# Side-chain edits in a minibinder against Mycoplasma uL18

The target is uL18, a protein of the large ribosomal subunit of Mycoplasma. Its site combines helix and strand surfaces, with hydrophobic side chains lying among charged ones.

Target sequence: MTSKRELLKRRHKRILKSVKRGNEHIRLRITKTNSHVYAQALDDAQQKTIASSSSLSLKLANGNKENCILLAKDLSKRLKALNIDRLVLDRGGHKYHGRIAVIADILREEGIKI

The starting minibinder has 93 residues: PYHMPSEEIKALIDEIIREMRKFPSEVMRVFIRALRNMKRSGLSSERAEILAEMMREMIERMRSRGEISEDEYQGLQRHLSLLRRLVRLAEAQ

Co-folded model of the target and the binder:
Amino acid sequence: MTSKRELLKRRHKRILKSVKRGNEHIRLRITKTNSHVYAQALDDAQQKTIASSSSLSLKLANGNKENCILLAKDLSKRLKALNIDRLVLDRGGHKYHGRIAVIADILREEGIKI
Amino acid sequence: PYHMPSEEIKALIDEIIREMRKFPSEVMRVFIRALRNMKRSGLSSERAEILAEMMREMIERMRSRGEISEDEYQGLQRHLSLLRRLVRLAEAQ
């Protein structure tokens, strides 16, 4: 019974942490591959993708900086449709520069607090 | 631009929310919250179109991954149909 009681405690702590952070604590995760760039807004408590965009989903040839501008604008529209105006950048070990910086800057220009 | 929704549009939003509650999920709760916000704070046809497209994408992704039954797929298609009707009413408002 230790594992069942401990499991319930862990779930309760996750719920409380999510509420304490506010319903607006959503992480921006950016992933780069050789061919494309993907941007996801993730619910921290549920680890579920709330909204996403990518150079692939927009049918763009690659994930260069110009195409990152386009996917960031697409993601901003999706976030606004869901009434989400704040993200926390989750770099996943990447430095804040280049294409990641472009995406964050465009989202900020569109009114998303990062 | 945002417009305060008519009583007809509010009733349609309520109908969509009732239908979405029949298929509960974390993503569906996000859609429901957005629809409630639209009812209270304003609606644009562009916002409704984006929600409908996001719903369509979700349905196709779930189907391609084998995550939903044929009956569930048909039920979700009704949600999408109602969202598309919301788009048309928002355009007319």

At the outset, binder helices 2 and 3 face the target helix carrying K77, R78, A81 and L82, and the target strand carrying I50 and A51. All structures and binding changes here are computed, and none has been checked by measurement.

## Design 1: E46->G

Binder E46, in helix 3, only grazes target K77. The predicted affinity with glycine falls far below that of the starting design. The variant cannot be placed reliably on the target. So faint a contact hardly explains this, but glycine may destabilize the helix.

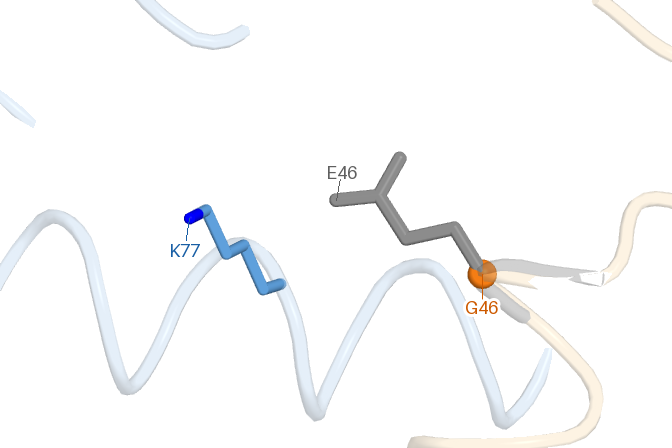
E46->G beside target K77, with the old side chain in gray, the new residue in orange and the target in blue. Throughout, dashed lines are the polar contacts of just the one model drawn; the text goes by what most predictions agree on, which may be fewer bonds.

## Design 2: R47->M and I50->Y

In helix 3, binder R47 rests on target A81 and hydrogen-bonds to its backbone, while binder I50 lies against target K77, R78 and A81. The computed binding call for the pair is a large loss. No dependable binding geometry emerges. Methionine cannot donate that hydrogen bond and tyrosine may be too bulky, but their effects cannot be separated.

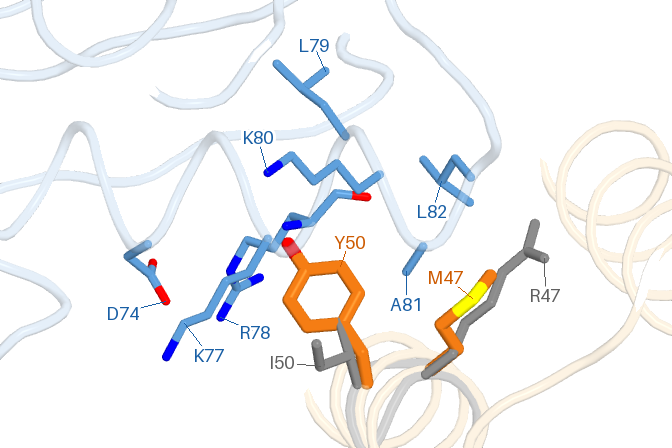
R47->M and I50->Y overlaid on the earlier pose, near target K77, R78, A81 and L82.

## Design 3: I50->N

Now binder I50, which covers target K77, R78 and A81, changes alone. One would expect this variant to bind far more weakly than the start. Its placement is uncertain. Polar asparagine is probably a poor partner for alanine and the hydrocarbon stems of lysine and arginine.

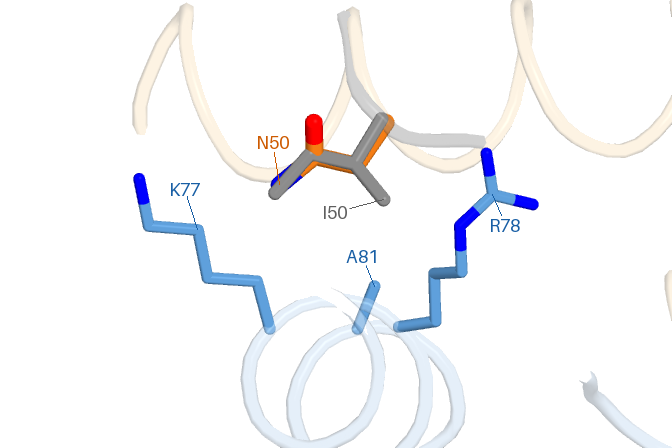
I50->N overlaid on the earlier pose, with target K77, R78 and A81.

## Design 4: N37->G

Binder N37, in helix 2, just brushes target N83. Here's what glycine does in the prediction: it lowers affinity sharply. The model finds no convincing complex. As at position 46, a floppier helix seems a likelier cause than the lost contact.

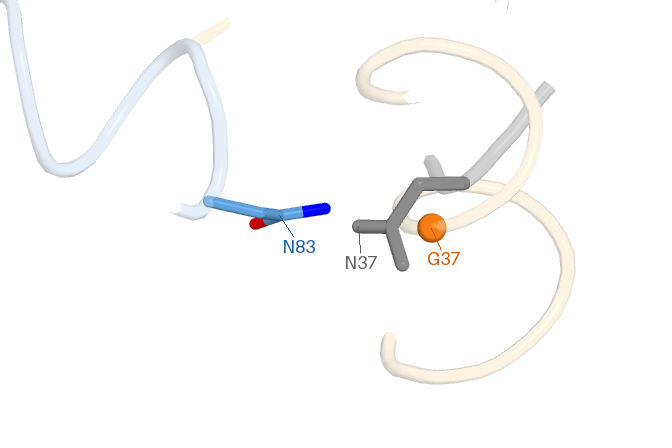
N37->G beside target N83.

## Design 5: R33->W and R47->E

Binder R33, in helix 2, has no consistent partner, while R47 holds the backbone of target A81. The modelled affinity conferred by these edits trails the start's by a wide margin. The binder's position is unresolved. Glutamate cannot donate a hydrogen bond to a backbone carbonyl, though the tryptophan may also contribute.

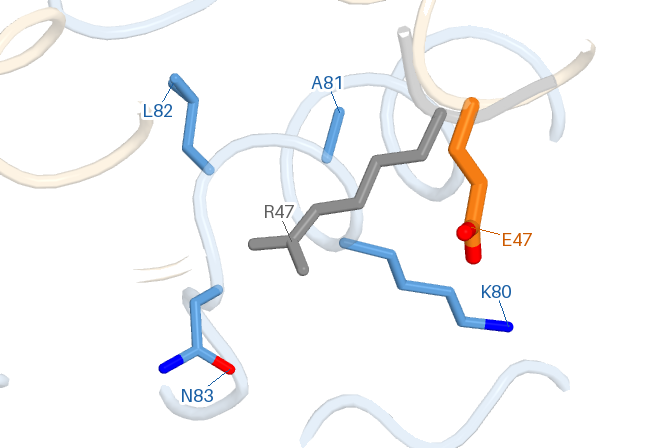
R47->E overlaid on the earlier pose, with target K80, A81, L82 and N83.

## Design 6: M54->Y

Binder M54, in helix 3, nestles among target A51, R78 and L82. The predicted result for tyrosine is a large loss of binding. There is no trustworthy pose to inspect, but a rigid ring may not fit where flexible methionine does.

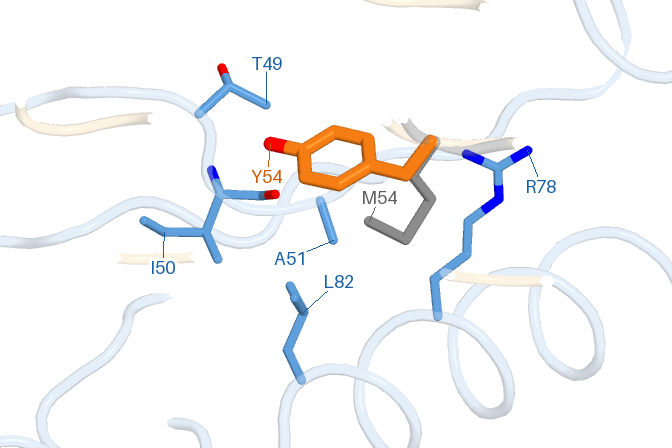
M54->Y overlaid on the earlier pose, near target A51, R78 and L82.

## Design 7: E26->F

Binder E26, in helix 2, leans on target Q46. One would expect the phenylalanine variant to bind far more tightly than the start, and it becomes the best design so far. F26 contacts target E24, D43 and I50. Removing a negative charge near those acidic residues plausibly helps, as may covering the isoleucine.

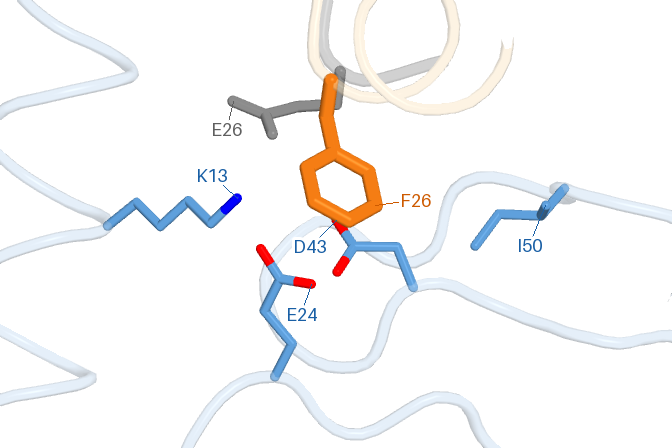
E26->F with the old binder overlaid on the new pose, near target E24, D43 and I50.

## Design 8: R33->K and E57->T

With F26 carried forward, binder R33 forms a salt bridge with target E24, and binder E57, in helix 3, forms one with target R78. Here's what the pair does: it greatly lowers predicted affinity. Neither new residue keeps a consistent hold on the target. The broken salt bridges are the likely cause, in unknown shares.

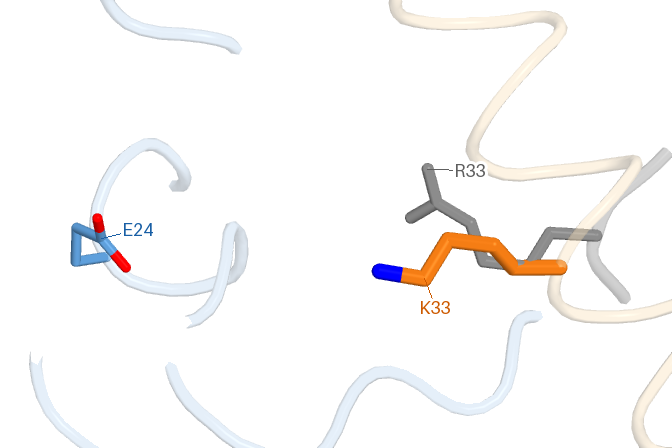
R33->K beside target E24.

## Design 9: M54->Q

Binder M54 still sits among target A51, R78 and L82. The computed affinity with glutamine is far below that of the best design so far. Q54 keeps R78 and L82 but loses A51. The side chains are similar in length, so burying a polar amide is probably the cost.

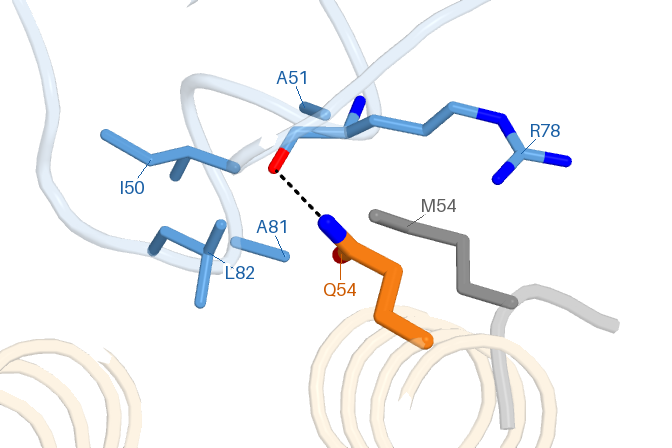
M54->Q among target A51, R78 and L82.

## Design 10: N37->R and E57->L

Binder N37 skims target N83, and binder E57 pairs with target R78. The modelled binding call is a heavy loss. No reliable arrangement is found. Leucine cannot make the salt bridge, and the added arginine may be unwelcome near this basic target helix, so either edit could be responsible.

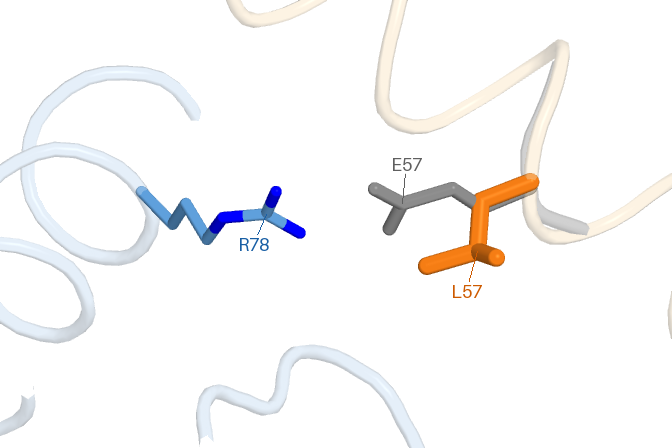
E57->L overlaid on the earlier pose, beside target R78.

## Design 11: R47->N

Binder R47, hydrogen-bonded to the backbone of target A81, is now edited alone. One would expect this variant to bind more weakly than the best design so far. N47 still touches A81, but the hydrogen bond is gone, presumably because asparagine is too short.

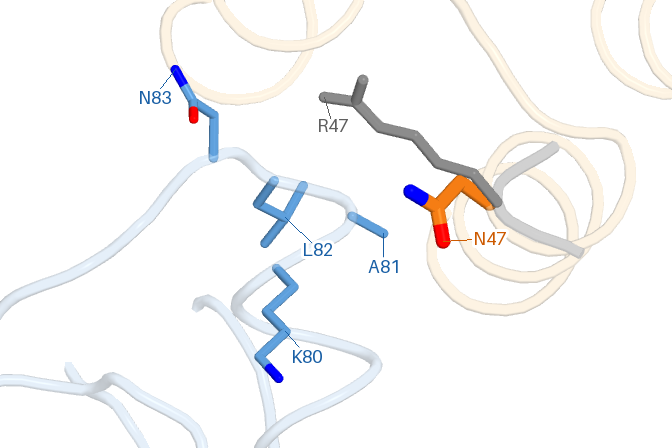
R47->N near target K80, A81, L82 and N83.

## Design 12: R29->D and F31->Y

In helix 2, binder R29 makes a salt bridge with target E24, and binder F31 lies on target L82. Together, these edits raise predicted affinity, and both are carried forward with F26.

D29 now meets target V19, and Y31 stays on L82. Binder F26 also picks up V19, while binder M54 loses target A51. The binder may be settling toward V19, but neither edit can be credited alone.

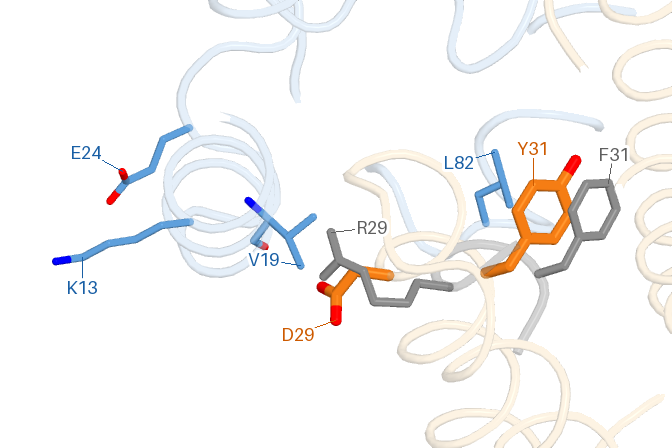
R29->D and F31->Y with target K13, V19, E24 and L82.

## Design 13: D29->Y

Binder D29 rests against target V19. The predicted affinity conferred by tyrosine roughly equals that of the best design so far, so D29 stays. Y29 hydrogen-bonds to target H12 and lies across H12, I15 and L16. These contacts do not explain the unchanged outcome.

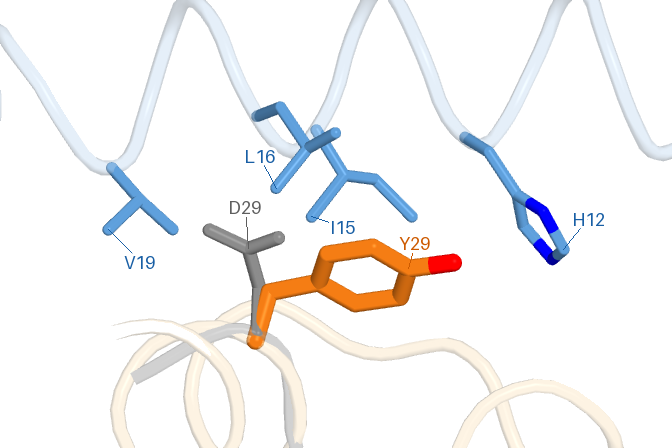
D29->Y with the old binder overlaid on the new pose, near target H12, I15, L16 and V19.

## Design 14: R47->L

Binder R47 still both touches target A81 and bonds to its backbone. The computed binding call for leucine is a large loss. The variant has no well-defined position on the target. Together with the asparagine result, this suggests the position needs both reach and a hydrogen-bond donor.

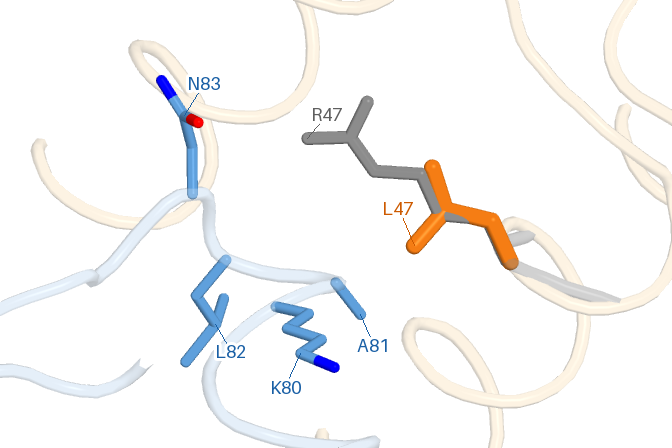
R47->L overlaid on the earlier pose, with target K80, A81, L82 and N83.

## Design 15: F26->R

Binder F26 now touches target S18, V19, G22, D43 and I50. One would expect the arginine variant to bind about as tightly as the best design so far, and F26 is kept.

R26 contacts target D43 and Q46, while binder V30 gains target I50. A ring is apparently optional here, which suggests that removing glutamate's charge accounted for much of the earlier gain.

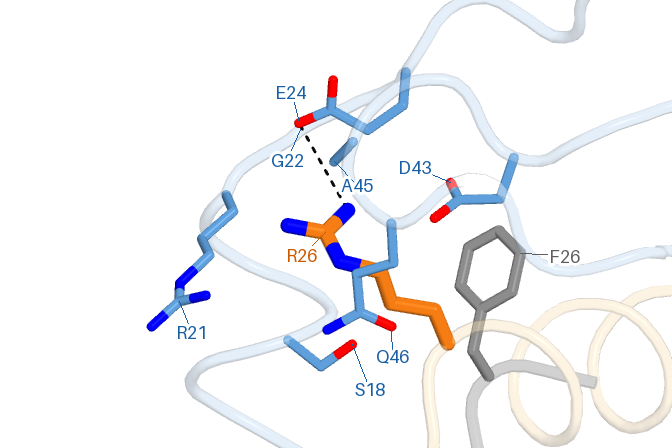
F26->R near target S18, G22, E24, D43 and Q46.

## Design 16: V30->L

Binder V30, in helix 2, sits against target L82. Here's what leucine does: it raises modelled affinity, giving a new best design so far. L30 contacts target I50 instead, and binder F26 gains target I26. The longer side chain probably fills the space against the target's strands better.

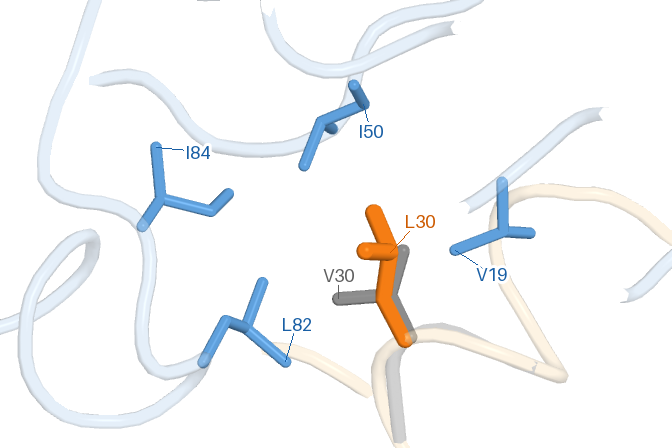
V30->L with the old binder overlaid on the new pose, among target V19, I50, L82 and I84.

## Design 17: S25->W and V27->W

Binder S25, in the loop before helix 2, grazes target I15, and binder V27, in that helix, skims target T49 and I50. Predicted affinity with both tryptophans lags far behind the best design so far.

Neither ring finds a lasting partner. Binder P24, F26 and R61 also lose target I15, I26 and T49 respectively, suggesting that the added bulk pushes the surfaces apart.

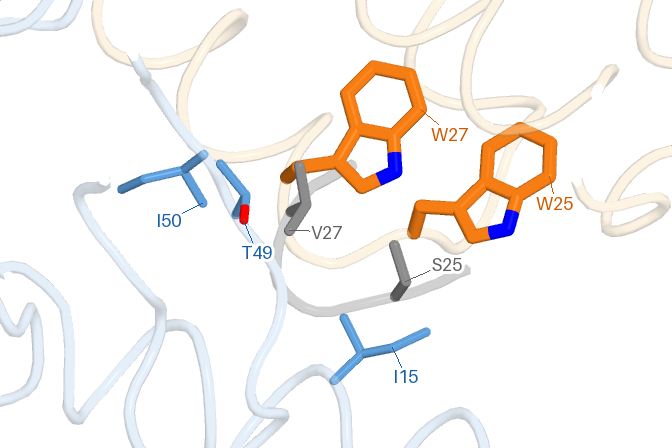
S25->W and V27->W near target I15, T49 and I50.

## Design 18: L30->M and Y31->L

Binder L30 lies on target I50, and binder Y31 on target L82. The prediction for this pair is a steep loss of binding.

M30 reaches target V19, I50 and I84, but L31 hardly reaches L82. Binder F26 trades target I26 for Q46, while binder P24 and D29 lose target I15 and V19 respectively. Losing the ring may open a gap, or methionine may displace the helix.

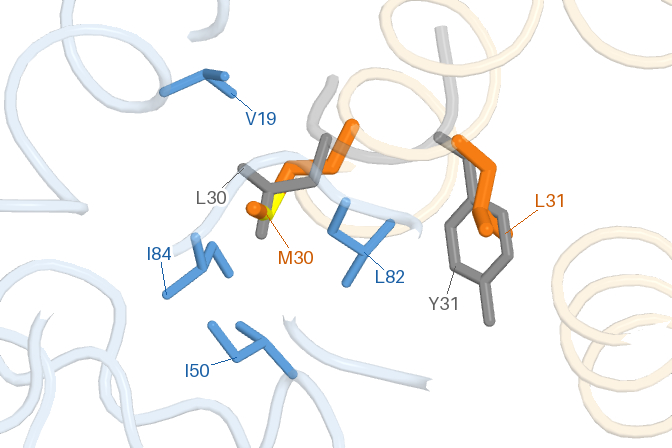
L30->M and Y31->L with target V19, I50, L82 and I84.

## Design 19: R33->Y and A34->I

In helix 2, binder R33 now leans on target V19, and binder A34 lightly touches target A81 and L82. One would expect this variant to bind far more weakly than the best design so far. It yields no credible complex. Isoleucine may crowd a space suited to alanine, though the tyrosine could equally be responsible.

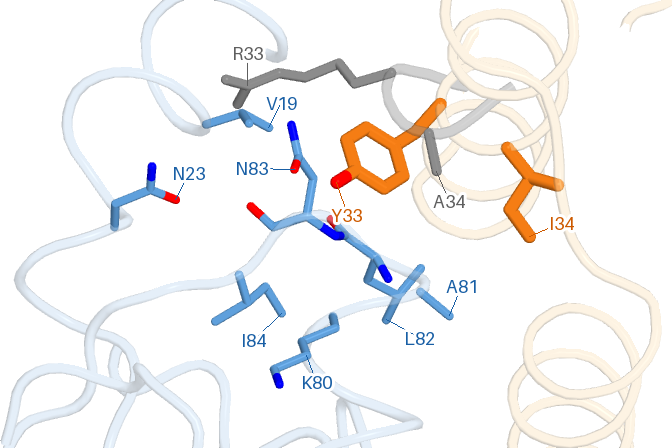
R33->Y and A34->I overlaid on the earlier pose, near target V19, A81 and L82.

## The overall best: E26->F, R29->D, V30->L and F31->Y

Design 16 ranks highest. Its interface is modelled with confidence, and its predicted binding is far better than the start's.

Its sequence: PYHMPSEEIKALIDEIIREMRKFPSFVMDLYIRALRNMKRSGLSSERAEILAEMMREMIERMRSRGEISEDEYQGLQRHLSLLRRLVRLAEAQ

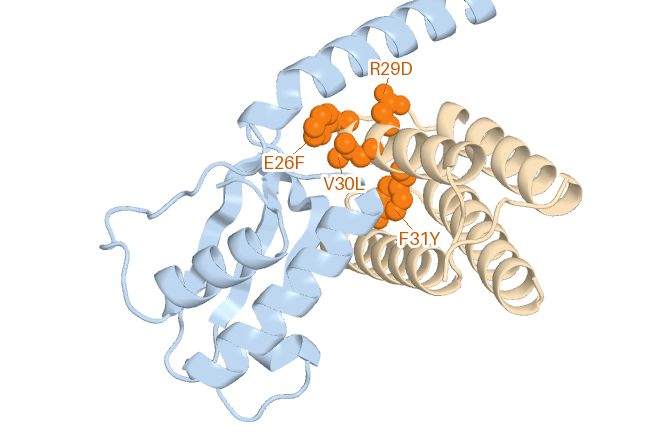
The whole final complex, with the target pale blue, the binder pale orange and the side chains that differ from the start as orange spheres.

## What this target wants from a binder

The predictions favor a hydrophobic center with polar anchors around it. On binder helix 3, I50, L51 and M54 cover target R78, A81 and L82. Beside them, binder R47 supplies a long hydrogen-bond donor for the A81 backbone. Binder E57 pairs with target R78 and looks worth keeping, although it is only edited alongside other positions. Binder E67 also pairs with target K48, but its importance is untested.

On helix 2, the predictions favor phenylalanine or arginine over glutamate at position 26, near target D43, and leucine over valine at 30, against target I50. An aromatic residue at 31 appears to suit target L82, though that evidence comes from paired edits. Position 29 accepts aspartate or tyrosine about equally.

The changes to avoid, by these predictions, are glycine at binder helix positions 37 and 46, polar amides at 50 and 54, tyrosine at 54, and replacing R47. The bulky pairs at 25 and 27 and at 33 and 34 also fare badly, so a light contact should not be taken as room for a larger side chain.